Biochemist: A binder for this site has to settle against a patch crowded with lysines and arginines, whose long, flexible side chains are well hydrated and costly to bury. The target is a CARD domain-containing protein from Poeciliinae, possibly just one domain of it, and the binder is a helical, 69-residue miniprotein.

Target sequence: MNKEKLFKVRSEFVERVSEEILKRLLDDLLSDQVFTQSEMEGILQKNQTREDKARNTIDAVMKKGQRACRLMIRRLHHRDPTLFNQLGQFSSDVCSDGEPPGSGSDGLK

Starting binder: SKMRIINEMIRDYRQDNPEVYRAARKLRRYYRRGGFTAAERRELLRVARKYADEEQDFARFVRRVIAAQ

The two are predicted to dock like this:
């Protein structure tokens, strides 16, 4: 569900992430081997505005898959816990048909 | 290690993509056994190609594991 969580917060992330935090996130994702150096440089060179850089970062991470999305969520939590908490999709699920604690309460095996 | 990444993928895709999840479980089974038949390679590579745009890291990882065997 990590890709879905990122998709739900996409617009707010793009509007609110600072350029400083975005650069730190890109460094982390390079270290995690989510991005290559060439991919990171492409994001930074192709996109002049902070918002476009943020948009292309989160869209590229979602395309890489669930593991990449999990790593981005962890790095965002570390780098900007205030924004992480304000985005709200990464904490507990408050919906009545949401994911159960510890998984498996829905009876599916 | 490759086994750690396989197990992470099984957990990450369990509730997201049933086809990728099943392929990751097959990958684990075959990796533990120590090899892949030609039919098993074709099936895993078919799934990797099908999801190459949506699950780029999964697709690359499958190809890497198969090539190393």
């Amino acid at each position: 569900m990590n890709k879905e969580k990122l998709f739900k917060v996409r617009s707010e992330f793009v509007e609110r992430v600072s350029e400083e935090i975005l650069k730190r996130l890109l460094d982390d994702l390079l270290s995690d081997q989510v991005f290559t150096q060439s991919e990171m440089e492409g994001i930074l060179q192709k996109n002049q505005t902070r918002e476009d850089k943020a948009r292309n970062t989160i869209d590229a991470v979602m395309k890489k898959g669930q593991r990449a999305c999990r790593l981005m969520i962890r790095r965002l939590h570390h780098r900007d816990p205030t924004l992480f908490n304000q985005l709200g999709q990464f904490s507990s699920d408050v919906c009545s048909d949401g994911e159960p604690p510890g998984s498996g309460s829905d009876g599916l095996k | 290690s490759k086994m750690r990444i396989i197990n992470e993928m099984i957990r990450d895709y369990r509730q997201d993509n049933p086809e990728v999840y099943r392929a990751a479980r097959k990958l684990r089974r075959y990796y533990r056994r120590g090899g892949f038949t030609a039919a098993e390679r074709r099936e895993l590579l078919r799934v990797a190609r099908k999801y190459a745009d949506e699950e780029q890291d999964f697709a690359r990882f499958v190809r890497r594991v198969i090539a190393a065997q």

Structural biologist: All the structures and binding outcomes here are computed, and none has been measured. Each mutant is compared with the parent sequence, meaning the best design so far.

Biochemist: Take D12N. Binder Asp12, in helix 1, lies against target Arg67 and forms a salt bridge with Arg70. Is the mutant a stronger or weaker binder?

Structural biologist: A weaker one, by prediction, with no reliable docked arrangement. Asparagine keeps the shape but lacks the charge, so the salt bridge probably matters.

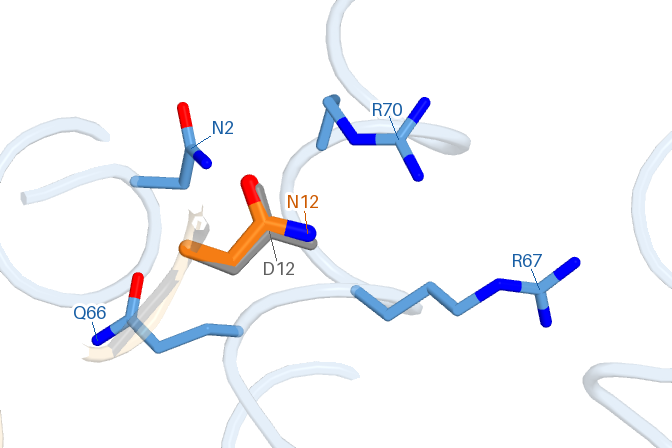
D12N overlaid on the parent's pose near target Asn2, Gln66, Arg67 and Arg70, with the old side chain gray, the new one orange and target residues blue. Each close-up shows one of several predicted models, with close polar atoms joined by dashes; the text counts only contacts that most of the models share.

Biochemist: Binder Glu8, a turn away, pairs with target Arg67 and Arg70. Would E8L leave binding unaffected?

Structural biologist: No, predicted binding drops, and the binder's placement becomes uncertain. Leucine presumably leaves those arginines short of a negative partner.

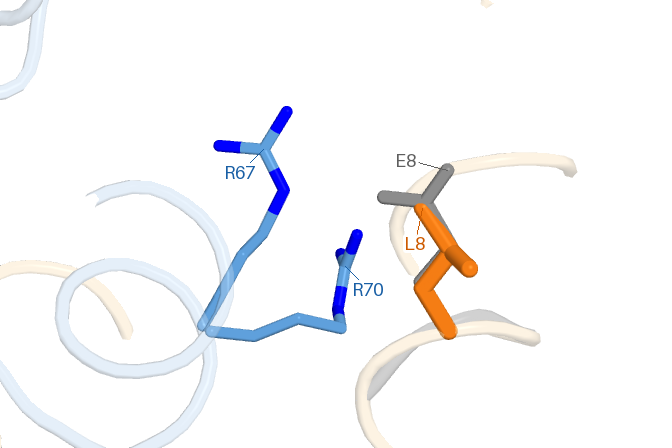
E8L overlaid on the parent's pose beside target Arg67 and Arg70.

Biochemist: In helix 3, the backbone of binder Glu54 hydrogen-bonds to target Lys3. Stronger or weaker for E54Q?

Structural biologist: Neither; they are modelled as about equal. Glutamine keeps that bond, as one might expect of a main-chain contact.

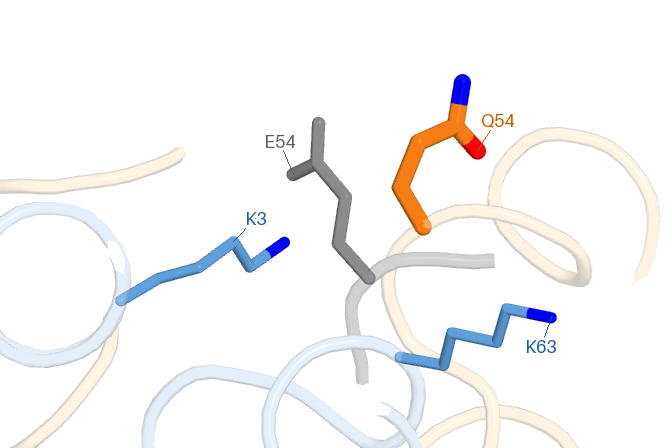
E54Q with target Lys3 and Lys63.

Biochemist: Binder Gln15, in helix 1, only grazes target Met1. How does Q15M compare?

Structural biologist: It is predicted to bind equivalently. Methionine also just brushes Met1, apparently too lightly for its greasiness to count.

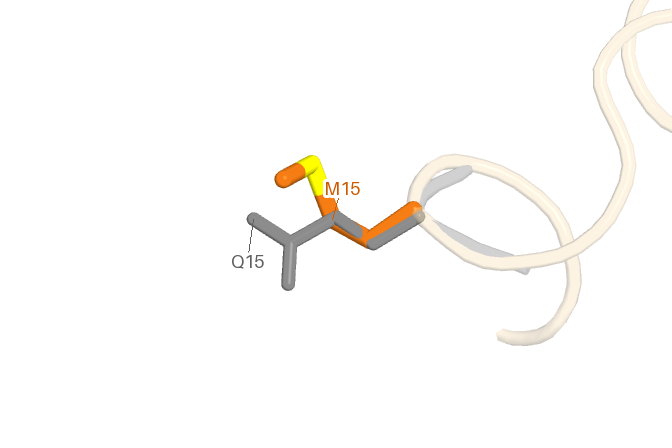
Q15M, with no target residue close enough to draw.

Biochemist: Binder Gln56, in helix 4, rests on target Lys63 and shares a main-chain hydrogen bond with Lys64. Does Q56K leave binding unchanged?

Structural biologist: No, computed binding falls, and no dependable pose emerges. A positive charge beside those lysines is probably repelled.

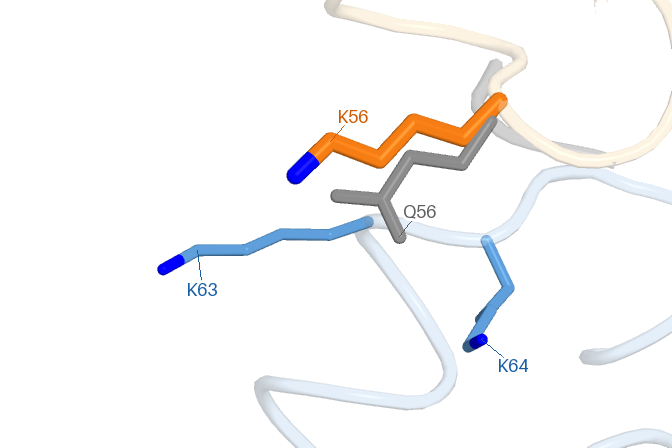
Q56K with target Lys63 and Lys64.

Biochemist: Binder Glu55, in the loop before helix 4, makes a salt bridge with target Lys3 and a hydrogen bond to the Gln66 backbone. Is E55W stronger or weaker?

Structural biologist: Weaker, in the prediction, and it cannot be placed with confidence. Lost charge, added bulk or both could be responsible.

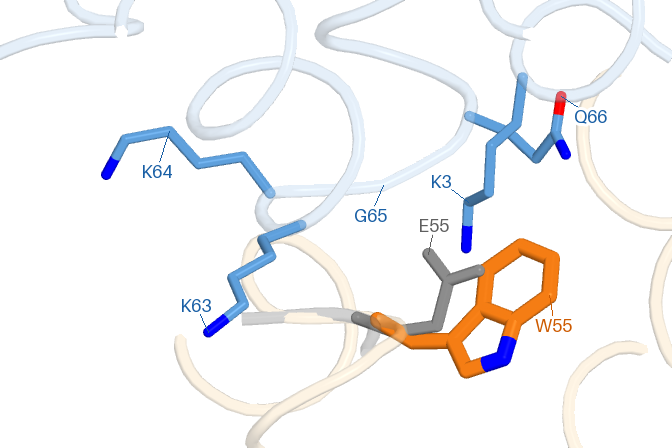
E55W overlaid on the parent's pose among target Lys3, Lys63, Lys64, Gly65 and Gln66.

Biochemist: Back to binder Gln56, against target Lys63 and Lys64. Which describes Q56E, a stronger binder or a weaker one?

Structural biologist: Neither; the models make it equivalent. Glutamate bonds backbone to backbone with both lysines and forms a salt bridge with Lys64, but it also approaches target Glu39. Attraction and repulsion may cancel.

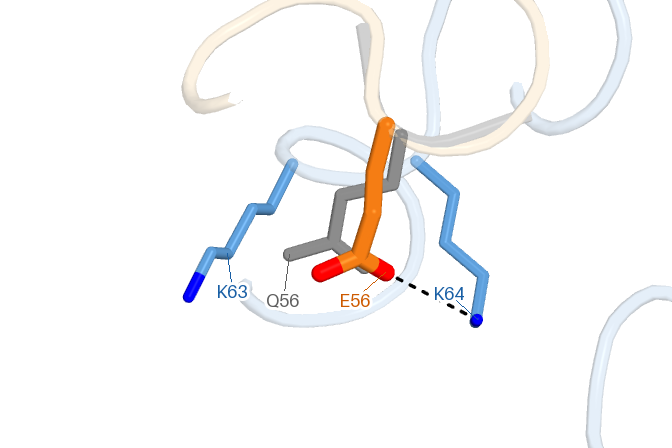
Q56E with target Lys63 and Lys64.

Biochemist: Binder Asp53, in helix 3, hardly reaches target Lys63. Would binding be unaffected by D53Y?

Structural biologist: Yes, essentially, as computed. Tyrosine makes equally little contact, which suggests that the position is peripheral.

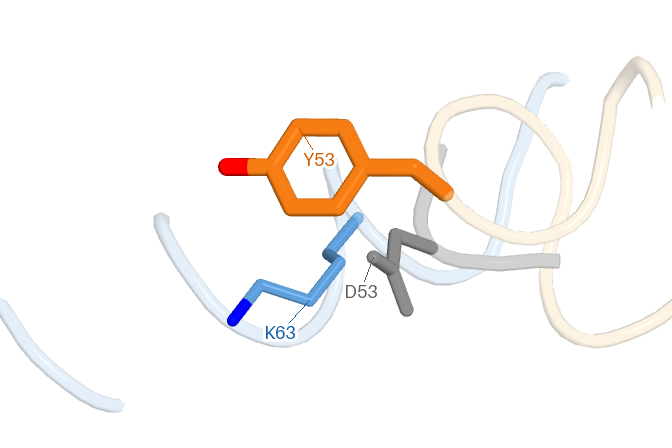
D53Y near target Lys63.

Biochemist: Binder Asp16, in helix 1, leans on target Gln66. Stronger or weaker with D16Q?

Structural biologist: The predictions are about equal. The longer glutamine touches target Met1 as well as Gln66, to no evident benefit, and the charge seems dispensable here.

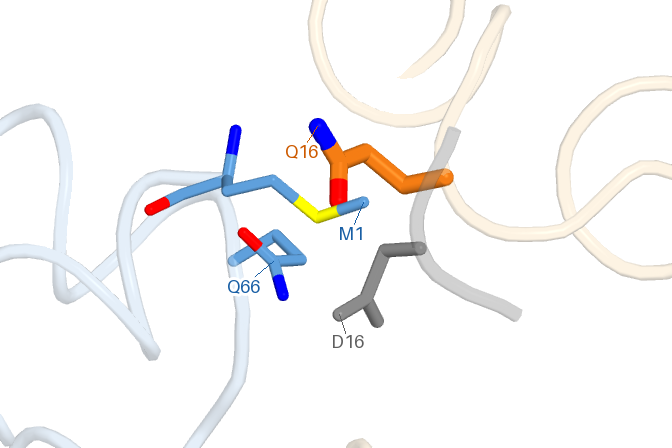
D16Q with target Met1 and Gln66.

Biochemist: What about Q15R, at the binder glutamine that skims target Met1? A stronger binder or a weaker one?

Structural biologist: An equivalent one, by prediction. Arginine finds no lasting contact with the target, so this position probably faces mostly solvent.

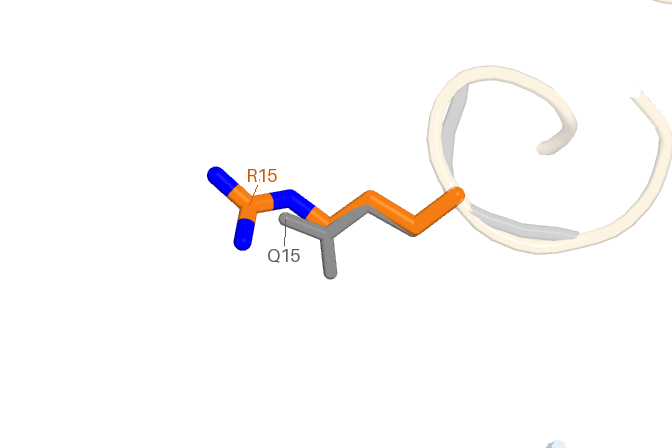
Q15R, with no target residue within drawing range.

Biochemist: Binder Asp57, in helix 4, sits against target Lys64, and their backbones are hydrogen-bonded. Is it true that D57N leaves binding unaffected?

Structural biologist: No, predicted binding rises sharply, and this mutant becomes the parent sequence. Asn57 keeps those contacts and adds a hydrogen bond to the backbone of target Val34. Binder Gln56 also gains packing and a hydrogen bond with Lys64. The likely explanation is that an amide can donate a hydrogen to a backbone carbonyl, whereas a carboxylate cannot. Aspartate has no salt bridge here to lose, despite the nearby lysine.

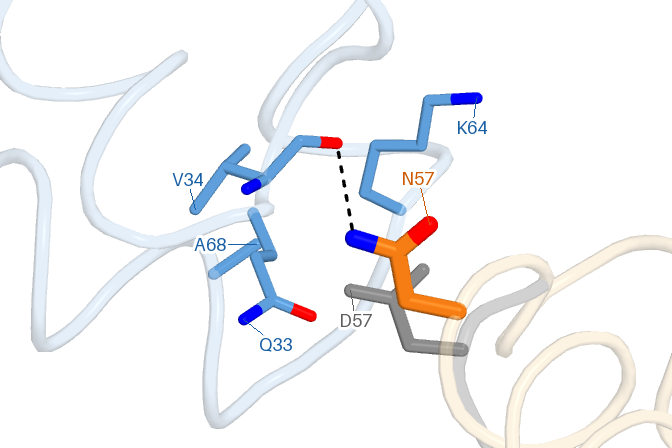
D57N with target Gln33, Val34, Lys64 and Ala68.

Biochemist: Binder Met9, in helix 1, packs against target Arg67. Is M9G stronger or weaker than the new parent?

Structural biologist: Weaker, as modelled. Glycine scarcely reaches Arg67. Binder Asp12 picks up contact with target Gln66, but binder Tyr13 loses its hold on that residue, and binder Gln56 comes off target Lys63. Removing the side chain probably costs packing, and glycine may loosen the helix too.

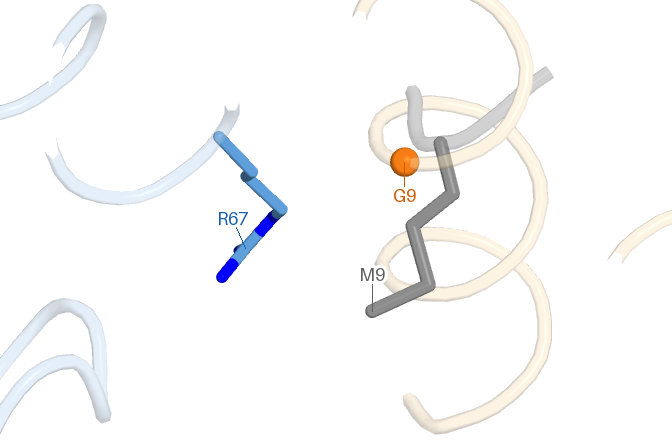
M9G beside target Arg67.

Biochemist: And M9F, replacing that same methionine against target Arg67? A stronger binder or a weaker one?

Structural biologist: A stronger one, by prediction, and it is carried forward alongside D57N. Phe9 still lies on Arg67. Binder Asp12 gains contact with target Gln66, and binder Arg60 bonds to the target's Val34 backbone, while binder Glu55 loses its contacts with target Gly65 and the Gln66 backbone. An aromatic ring may offer arginine a better surface, perhaps through cation–π attraction.

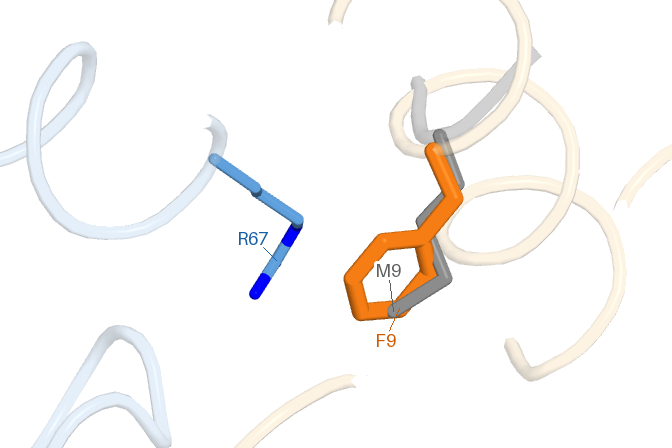
M9F beside target Arg67.

Biochemist: Binder Tyr13, in helix 1, touches target Gln66 and hydrogen-bonds to its backbone. Would Y13D leave binding as it is?

Structural biologist: No, computed binding rises, so Y13D joins the parent sequence. Asp13 stays against Gln66 without that hydrogen bond. Binder Glu8 gains packing on target Arg67, binder Glu55 regains target Gly65, and binder Asp16 trades a hydrogen bond with Gln66 for one with the target's Met1 backbone. Binder Gln56 loses its packing on target Lys63, and binder Arg60 its bond to Val34. These exchanges don't clearly explain the gain, though a smaller, negative residue may suit such a basic surface.

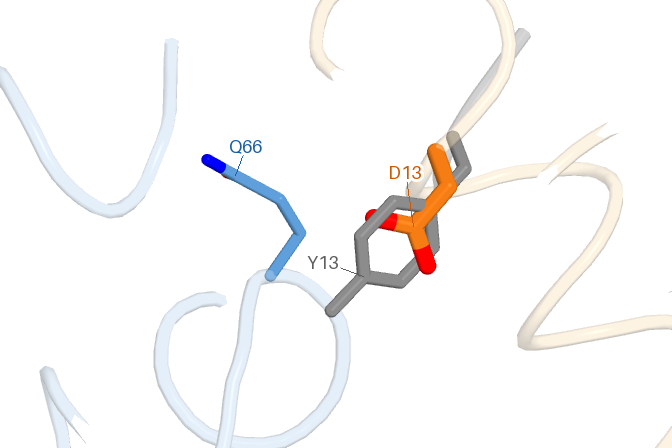
Y13D beside target Gln66.

Biochemist: Binder Phe9 now rests on target Arg67. Stronger or weaker for F9E?

Structural biologist: Predicted to be weaker. Glutamate still touches Arg67 but forms no salt bridge. Taken with glycine and methionine, that suggests this position needs a broad nonpolar surface more than an opposite charge.

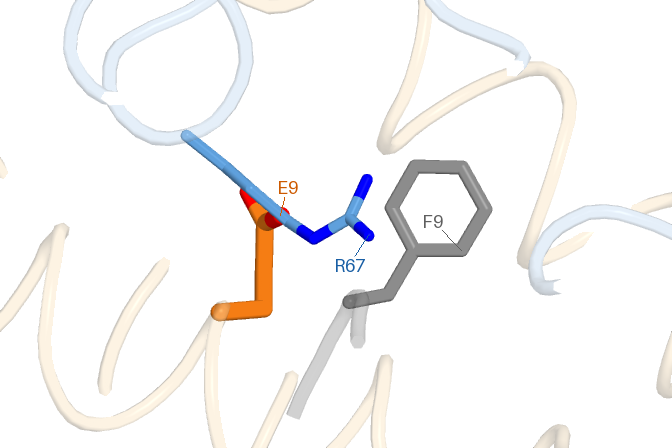
F9E beside target Arg67.

Biochemist: Binder Glu8 lies against target Arg67 and pairs with both it and Arg70. Does E8R give a stronger binder or a weaker one?

Structural biologist: A far weaker one in the predictions, with no trustworthy pose. Like leucine, arginine removes the carboxylate, and it probably adds repulsion as well.

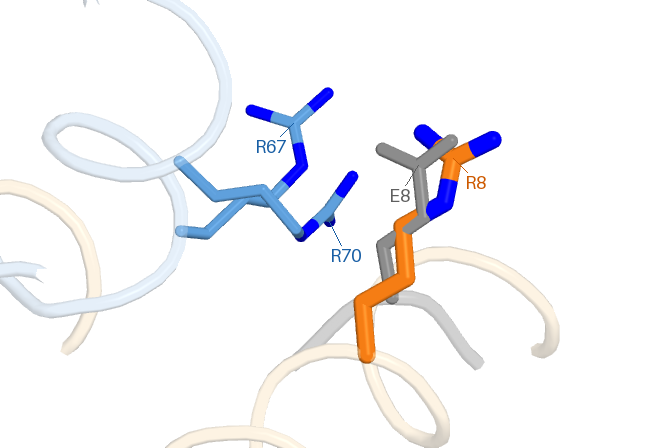
E8R with target Arg67 and Arg70.

Biochemist: Binder Arg32, in helix 2, has no persistent contact with the target. Is binding unaffected by R32Y?

Structural biologist: Yes, predicted binding is essentially unchanged. Tyrosine makes no stable contact either, so the position appears to lie outside the interface.

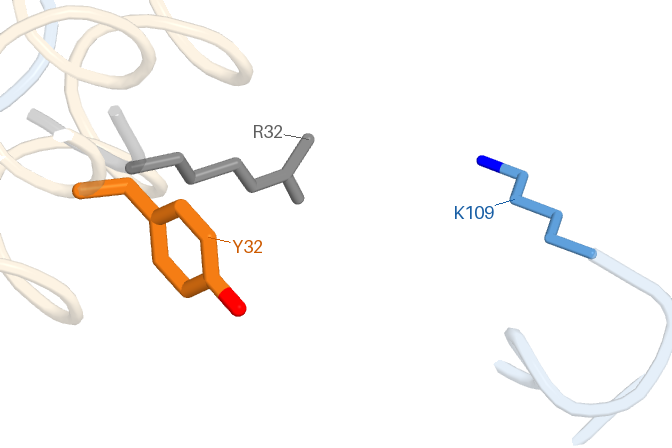
R32Y with target Lys109.

Biochemist: Which design comes out best overall?

Structural biologist: The one carrying D57N+M9F+Y13D. It is predicted to bind far better than the starting design, and its interface is modelled with confidence.

Its sequence: SKMRIINEFIRDDRQDNPEVYRAARKLRRYYRRGGFTAAERRELLRVARKYADEEQNFARFVRRVIAAQ

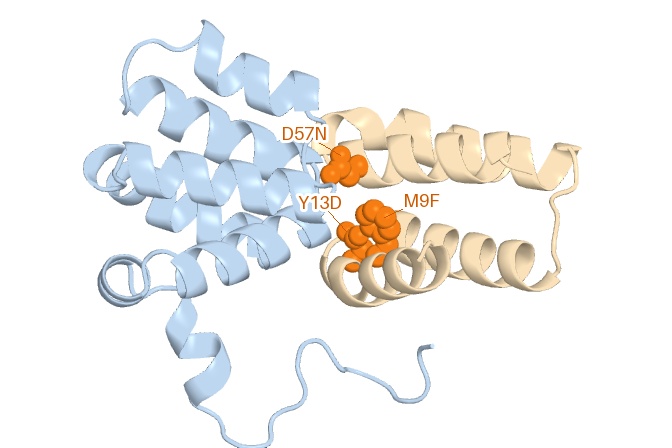
The whole final complex, with the target pale blue, the binder pale orange and the side chains that differ from the start as orange spheres.

Biochemist: So what does this target want from a binder?

Structural biologist: On helix 1, the predictions favor carboxylates at binder positions 8 and 12 to meet target Arg67 and Arg70, an aromatic ring at 9 against Arg67, and aspartate over tyrosine at 13, beside Gln66. At the start of helix 4 they favor a neutral amide at binder position 57, which can bond to the target's Val34 backbone, and glutamine or glutamate at 56, beside Lys63 and Lys64. Binder Glu55 is worth keeping, although only tryptophan is tested against it. Binder positions 15, 16, 32, 53 and 54 tolerate the substitutions tried without gaining from them.

The predictions argue against removing the charge at binder position 8 or 12, putting a positive charge at 8 or 56, glycine or glutamate at 9, and tryptophan at 55. Even on this basic surface, they favor acids only in particular places, and prefer a ring or an amide where packing or a hydrogen-bond donor seems to fit better.